Editing a minibinder against a Nocardia DUF4254 protein

The target is a DUF4254 domain-containing protein from Nocardia, possibly just one domain of it.

Target sequence: MELTPNQEVGQPESDGSEAGMAASFLSGGALLSAIRGHHVGIHPLADLARQFGLMYQRRQDASATEFHCRRSELMRAVDAWAAEHQTSPHPNATLHTETLGSVIDQVAEAHVHAYQLLMTINPTDPAVHAAWFRLAELVDSYSDLITKVIQRSRRLPTSSTQTREHP

Starting binder: MKRIRARKKKEESEDEDEDEYEFDDRAVDEAIFFLLRLMRKRKNGDSGDDDEVDKVIIMLRRYMEELGVDSFDFLFEFFD

Predicted complex (target, then binder):
């Protein structure tokens, strides 16, 4: 059962078949759905994204120390998953400046923020526009990064290569 | 009375297992994706889209209010 359609060769054939099975990385759309709590299957990144969304939504219920510890835990979990699932990059691959955990953290924060503004202030307020614009930028950056990681032209830093001495 | 359609669809579609039981969440997802595409156009210098952006933002808020998704978590925690 090796050779499926002769379309994409070389790529793990995971995109549409099963969320948690052969998918190497979550799409930007699936990431957003997972962050808002929509169940997207059993993909480990989707479960982590949901936990990021919950963390930001309940930010006011946690102490600063609890919040930052939780955030660090989730980021490390993403980075551990990425380290196990990133294929060997090409020798010319560019090292990305942020870990995948940091990127997903930023998307989750922006998504929850945009949602909270949407539901609490005038929808035509410029702050609502700005929040959704920032989310769009971050989702584009995430989608571009994932595409390049799958194509092996970009490599993700590990905590040992790009850790910024932040507690 | 009308804010529970997503739950009814989820119960029913468990037997048939199609994307029908997700149609309300899918509509929210599609509105979000469309809004993000509009925002990308504005990043590229097209400033004439504010009315369209406003309409989509208002529609999205209304969808979320009508579906009862006042909290990101509640629907998934309840249905899990």
């Amino acid at each position: 059962m090796e050779l499926t359609p002769n379309q994409e060769v070389g790529q793990p054939e995971s995109d549409g078949s099963e969320a948690g099975m052969a998918a190497s990385f979550l799409s930007g759309g699936a990431l957003l759905s997972a962050i808002r709590g929509h169940h997207v299957g059993i993909h480990p990144l989707a479960d982590l994204a949901r936990q990021f969304g919950l963390m930001y939504q309940r930010r006011q219920d946690a102490s600063a120390t609890e919040f930052h510890c939780r955030r660090s835990e989730l980021m490390r979990a993403v980075d551990a998953w990425a380290a196990e699932h990133q294929t060997s990059p090409h020798p010319n691959a560019t090292l990305h400046t942020e870990t995948l955990g940091s990127v997903i953290d930023q998307v989750a924060e922006a998504h929850v923020h945009a949602y909270q503004l949407l539901m609490t202030i005038n929808p035509t307020d410029p702050a609502v526009h700005a929040a959704w614009f920032r989310l769009a930028e971050l989702v584009d950056s995430y989608s571009d990064l994932i595409t390049k990681v799958i194509q092996r032209s970009r490599r993700l830093p590990t905590s040992s290569t790009q850790t910024r001495e932040h507690p | 009375m009308k804010r529970i359609r997503a739950r009814k669809k989820k119960e029913e579609s468990e037997d048939e297992d199609e994307d029908e039981y997700e149609f309300d969440d899918r509509a929210v997802d599609e509105a979000i994706f469309f809004l993000l595409r509009l925002m990308r156009k504005r990043k590229n210098g097209d400033s004439g889209d504010d009315d369209e952006v406003d309409k989509v933002i208002i529609m999205l808020r209304r969808y979320m209010e009508e579906l009862g998704v006042d909290s990101f978590d509640f629907l998934f925690e309840f249905f899990d």

All structures and binding effects here are computed rather than measured, and may be mistaken.

Can I order the binder mutant p.Leu35Glu/p.Arg40Gln/p.Asp54Gln/p.Ile57Gln without worrying about losing binding?

Prediction: No, binding likely drops sharply. In the starting binder's second helix, Leu35 lies against target Trp132 and Arg40 forms a salt bridge with target Asp140. In its third, Asp54 hydrogen-bonds to target His129 and Ile57 rests on target Pro123 and Val128. The mutant cannot be placed reliably, perhaps because two nonpolar contacts turn polar while the salt bridge loses its positive charge. The starting design remains the running best.

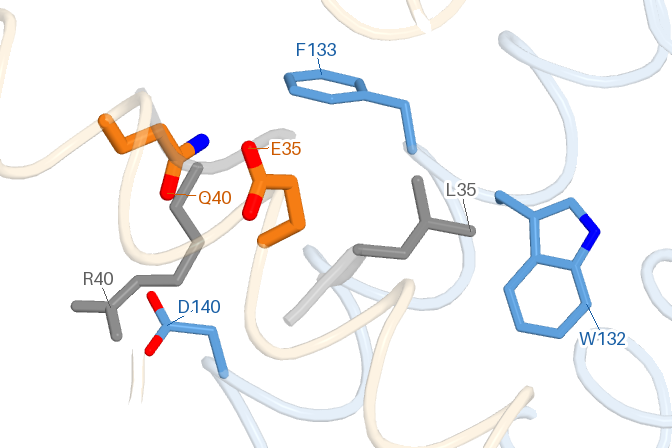
Binder edits p.Arg40Gln/p.Leu35Glu near target Trp132, Phe133 and Asp140, with old side chains gray, new ones orange and target residues blue. Dashes in these pictures mark polar contacts in a single prediction; the text follows the consensus of the predictions, so the two can differ.

Does p.Arg5His/p.Arg26Asp/p.Ile32Ala/p.Lys43His strengthen or weaken the complex with the target?

Prediction: Strengthens it. In the second helix, Asp26 makes a hydrogen bond to target His38 that arginine did not, while Ala32 and His43 keep their predecessors' contacts with target Trp132 and Phe133. Loop position 5 stays off the interface. The binder shifts, bringing its Leu36 onto target Trp132. A smaller residue 32 may allow this, though no edit is tested alone. This mutant becomes the running best, and all four edits carry forward.

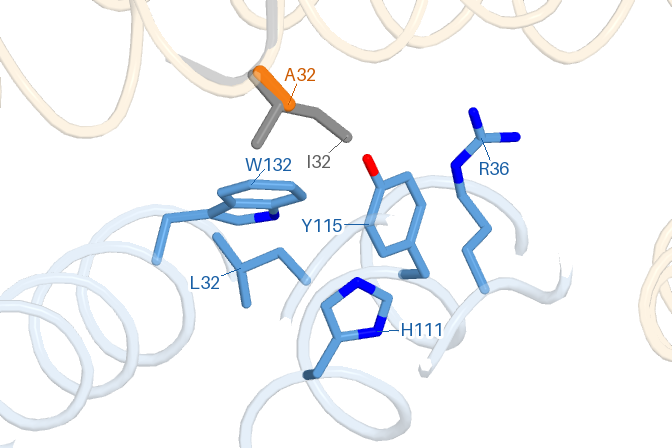
Binder edit p.Ile32Ala with target Leu32, Arg36, Tyr115 and Trp132.

How does p.Phe33Pro/p.Arg37Lys/p.Phe72His/p.Leu75Phe look for binding?

Prediction: Poor; binding deteriorates. Binder Phe33 covers target Gly29 and Leu32, whereas proline loses both and may distort the second helix. Position 37 makes no lasting contact either way. In the fourth helix, residue 72 leaves target Met119 and Thr120, and residue 75 trades target Gln116 for a broad patch including Arg36 and Tyr115, apparently too little compensation. The running best stands.

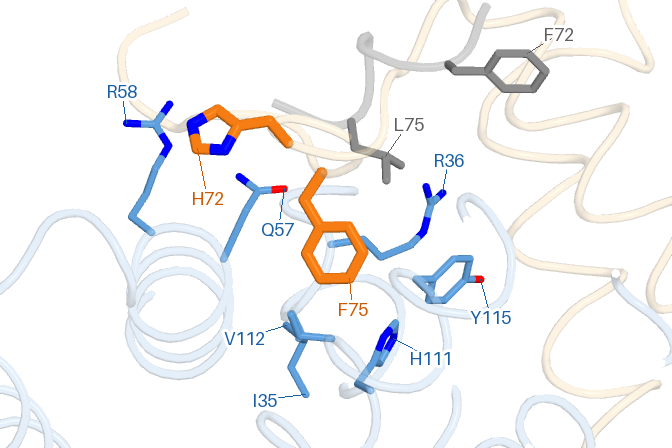
Binder edits p.Leu75Phe/p.Phe72His near target Arg36, Gln57 and Tyr115, with the old binder overlaid on the new pose.

Is p.Phe33Leu/p.Phe34Lys/p.Leu36Phe/p.His43Leu safe to order without losing binding?

Prediction: No, binding likely drops. All four edits lie in the second helix. Binder Leu33 only grazes target Gly29, and binder Phe36 reaches target Leu32 but loses Trp132 and Leu135, suggesting that a rigid ring fits poorly there. Position 34 remains out of contact, while Leu43 adds target Ala136 and Glu137. The edits are dropped.

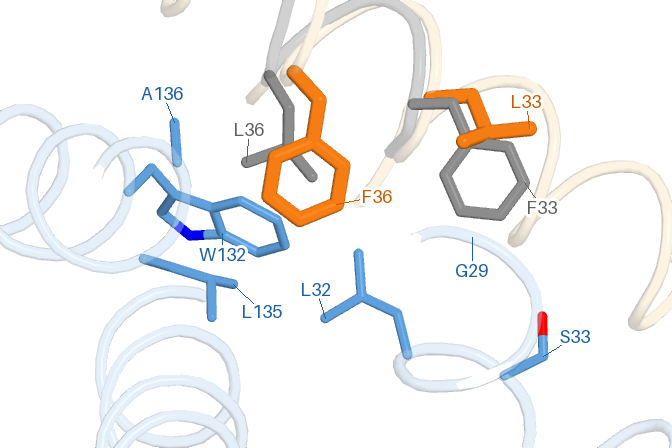
Binder edits p.Leu36Phe/p.Phe33Leu with target Gly29, Leu32, Trp132 and Leu135.

Does p.Ala32Pro/p.Phe34Gln/p.Arg40Tyr/p.Val53Ile make the complex stronger or weaker?

Prediction: Much weaker. No dependable arrangement emerges. Proline may disrupt the helix where binder Ala32 meets target Trp132, and tyrosine cannot replace the charge that binder Arg40 offers target Asp140. The effects of changing the noncontacting Phe34, or Val53 against target His129, cannot be separated out. The running best is unchanged.

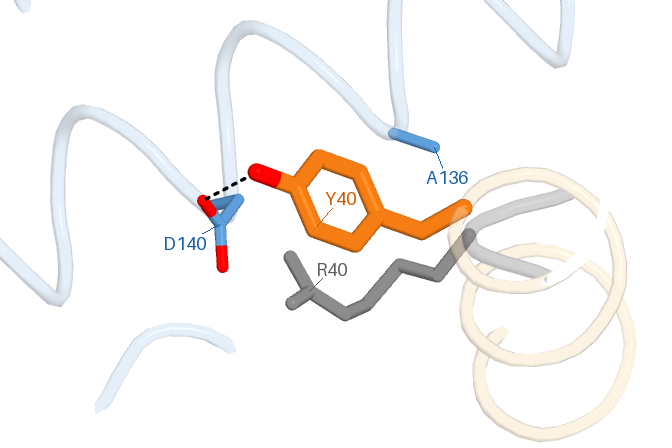
Binder edit p.Arg40Tyr beside target Ala136 and Asp140.

How does p.Val28Ala/p.Arg40Asn/p.Arg61Gln/p.Phe76Lys look for binding?

Prediction: Very poor; binding deteriorates greatly. The mutant's position on the target is uncertain. In the running best, third-helix Arg61 hydrogen-bonds to the backbone of target Leu118 and Ile121, which the shorter glutamine may not reach. The edits also neutralize binder residue 40, trim Val28 where it meets target Arg36, and replace Phe76, which only brushes target Gln57. None is kept.

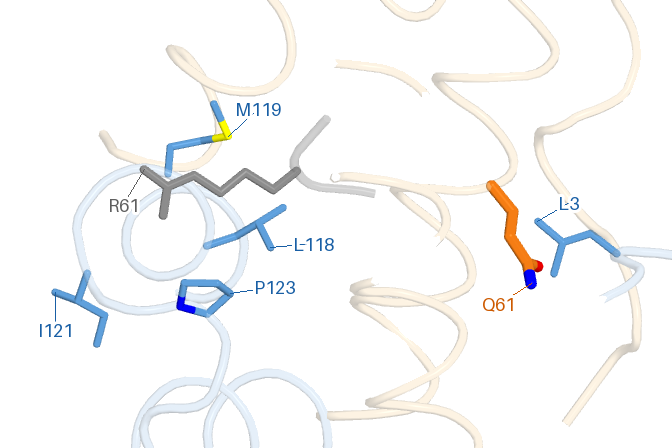
Binder edit p.Arg61Gln near target Leu118, Met119 and Ile121, with the mutant overlaid on the earlier pose.

Can I order p.Asp26Glu/p.Glu30Phe/p.Met39Glu/p.Leu75Thr and expect to keep binding?

Prediction: No, binding likely falls steeply. The model finds no convincing placement. Binder Met39 nestles among target His129, Trp132 and Phe133, where burying a carboxylate is probably costly. Binder Asp26 and Leu75 may also lose their respective partners, target His38 and Gln116; Glu30 has none to lose. The running best stays.

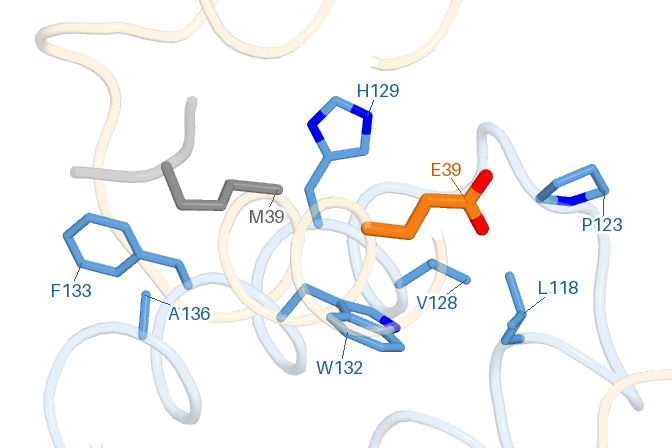
Binder edit p.Met39Glu near target His129, Trp132 and Phe133, with the mutant overlaid on the earlier pose.

Does p.Glu30Lys/p.Val53Glu/p.Leu60Ile/p.Leu75Ile strengthen or weaken the complex?

Prediction: Weakens it greatly. Third-helix Leu60 lies against target Leu118 and Trp132, but isoleucine holds neither, suggesting that shape matters as well as hydrophobicity. Binder residues 53 and 75 come away from target His129 and Gln116, and residue 30 remains uninvolved. As the binder moves, its Asp25 also loses a salt bridge to target Arg36. The mutant is set aside.

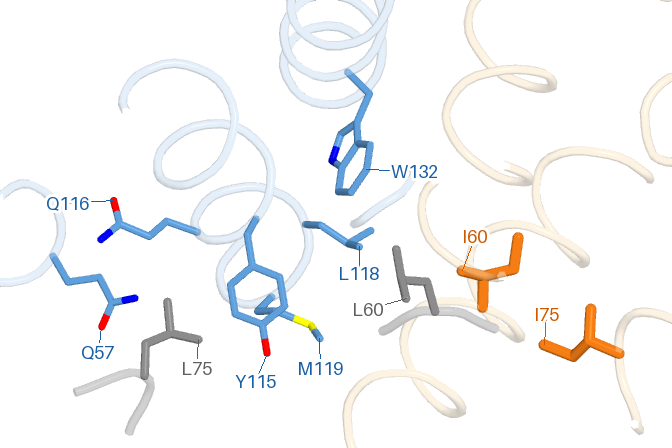
Binder edits p.Leu60Ile/p.Leu75Ile with target Gln116, Leu118 and Trp132.

What is the binding outlook for p.Leu35Val/p.Glu52Leu/p.Asp54Glu/p.Phe79Ala?

Prediction: Very poor; binding falls sharply. Binder Val35 still touches target Trp132, and position 52 stays clear. However, Glu54 rests on target Thr124 instead of bonding to His129, and binder Arg42 loses its bond to that histidine too. In the terminal loop, Ala79 gives up phenylalanine's contacts with target Arg36 and Gln57. These losses plausibly add up, and the running best holds.

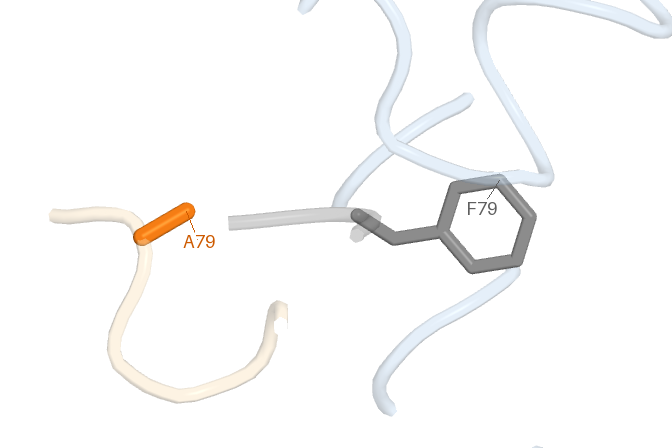
Binder edit p.Phe79Ala, with the old binder overlaid on the new pose and no target residue near enough to draw.

Can I order p.Asp25Ile/p.Glu30Lys/p.Arg40Gln/p.Arg61Tyr without worrying about losing binding?

Prediction: No, binding likely drops. Binder Ile25 loses aspartate's salt bridge to target Arg36. Gln40 bonds to the backbone of target Ala136 but cannot form a salt bridge with Asp140. Tyr61 still lies on target Leu118 and Met119, without arginine's backbone hydrogen bonds, and Lys30 finds no partner. Weakening three polar anchors probably explains the decline. Nothing carries forward.

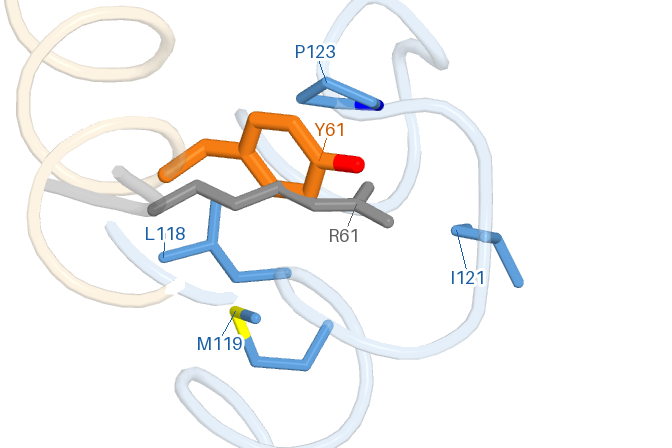
Binder edit p.Arg61Tyr with target Leu118, Met119, Ile121 and Pro123.

Does p.Asp29Tyr/p.Phe33Ser/p.Leu36Tyr/p.Met39Ile tighten or loosen the complex?

Prediction: Loosens it severely. No binding mode is trustworthy. Binder Asp29 normally pairs with target Arg36 and hydrogen-bonds to Ser33. The mutant removes that charge, strips the ring from binder position 33, puts a ring at 36 and introduces early branching at 39. Any of these could spoil the second helix's fit. The running best remains.

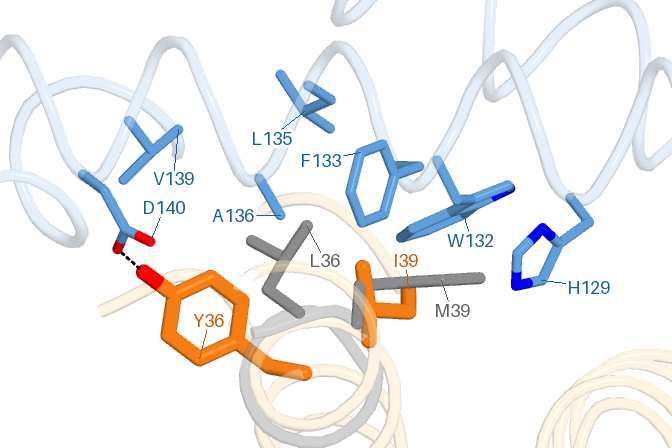
Binder edits p.Leu36Tyr/p.Met39Ile with target His129, Trp132, Phe133 and Leu135.

How does p.Arg37Lys/p.Met39Asn/p.Phe72Tyr/p.Phe74Asn look for binding?

Prediction: Poor; binding deteriorates. Binder Asn39 retains only target Phe133 of methionine's three aromatic partners, suggesting that a short polar side chain underfills this site. Tyr72 trades target Met119 and Thr120 for Gln116, Asn74 comes just within reach of target Gln57, and Lys37 stays uninvolved. The edits are discarded.

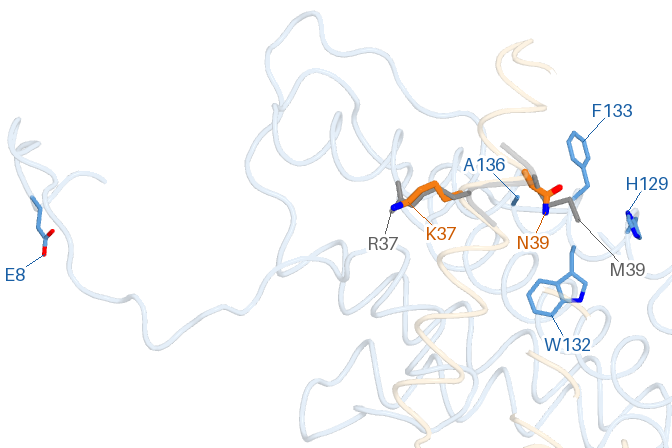
Binder edits p.Met39Asn/p.Arg37Lys with target His129, Trp132 and Phe133.

Can I order p.Val28Leu/p.Glu30Val/p.Leu60Tyr/p.Leu67Met with no fear of weaker binding?

Prediction: No, binding likely declines. Binder Leu28 keeps target Arg36, positions 30 and 67 stay off the interface, and Tyr60 retains leucine's partners while adding a hydrogen bond to target Tyr115. The binder shifts, but the contacts do not explain the loss. The running best stands.

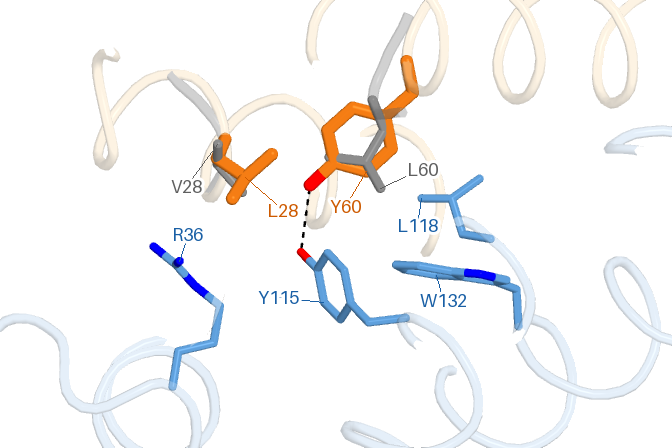
Binder edits p.Leu60Tyr/p.Val28Leu with target Arg36, Tyr115, Leu118 and Trp132.

Does p.Phe34Trp/p.Leu35Phe/p.Arg42His/p.Phe79Tyr strengthen or weaken the complex?

Prediction: Weakens it greatly. Binder His42 lacks arginine's hydrogen bond to target His129, perhaps for want of reach. Phe35 still meets target Trp132, Trp34 has no steady partner, and Tyr79 swaps target Arg36 and Gln57 for Gly37 and Arg50. These changes only partly account for so large a fall. The mutant is not kept.

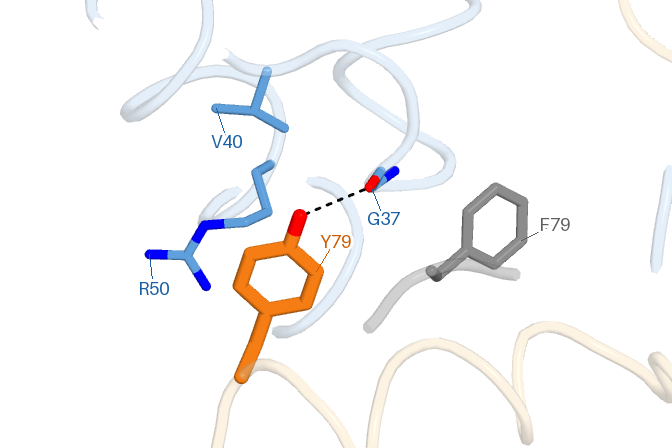
Binder edit p.Phe79Tyr near target Gly37, Val40 and Arg50, with the old binder overlaid on the new pose.

How does p.Ile4Phe/p.Leu36Met/p.Met39Leu/p.Ile57Ala look for binding?

Prediction: Promising; binding improves. Binder Met36 keeps target Trp132, Leu135 and Ala136 and also reaches Leu32, plausibly thanks to its long, flexible chain. Leu39 preserves all three aromatic contacts. Ala57 keeps only target Pro123, and loop residue 4 stays clear. Binder Arg61 gains a bond to the backbone of target Met119, while Asp26 loses target His38. Credit belongs to the four edits together, and this mutant becomes the running best.

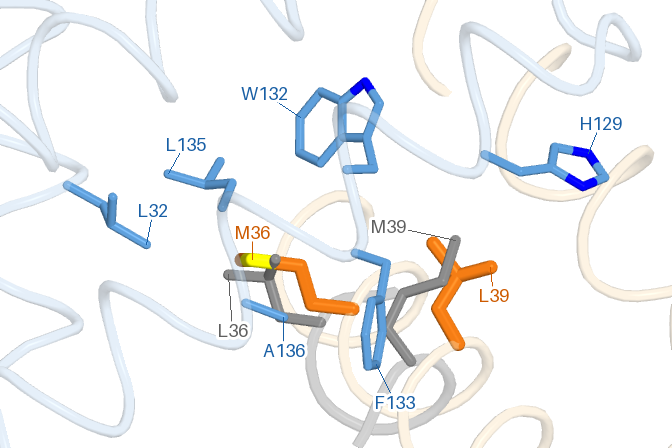
Binder edits p.Leu36Met/p.Met39Leu with target Leu32, His129, Trp132 and Phe133.

That mutant is the overall best, combining both accepted sets of edits. It has a confidently modelled interface and far better predicted binding than the start.

Final binder: MKRFHARKKKEESEDEDEDEYEFDDDAVDEAAFFLMRLLRKRHNGDSGDDDEVDKVAIMLRRYMEELGVDSFDFLFEFFD

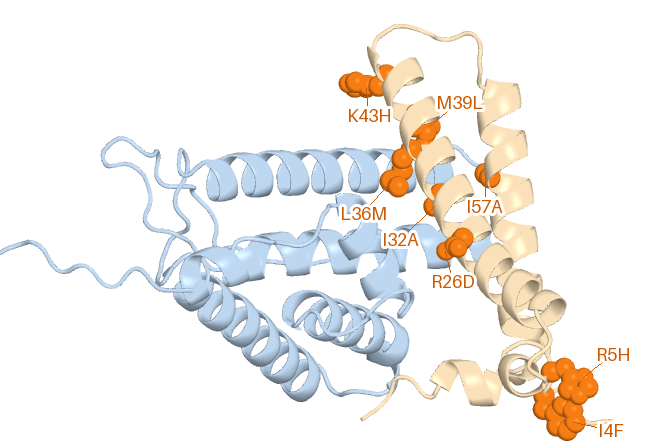
The final complex, with the target pale blue, the binder pale orange and side chains that differ from the start as orange spheres.

The predictions favor a nonpolar core around target Trp132, built from the binder's second and third helices: leucine at 35 and 60, methionine or leucine at 36 and 39, and Phe33 over target Gly29 and Leu32. Alanine suffices at binder positions 32 and 57.

Around that core they favor polar anchors. Binder Asp25 and Asp29 pair with target Arg36, and Asp26 ends up bonded to target His39. Binder Arg40 pairs with target Asp140, Arg42 and Asp54 bond to target His129, and Arg61 bonds to the backbone of target Leu118, Met119 and Ile121.

Although edits are only ever tested in groups, the predictions argue against replacing those anchors, putting proline in the second helix, placing polar residues in the core, or using rings at binder positions 35, 36 and 60.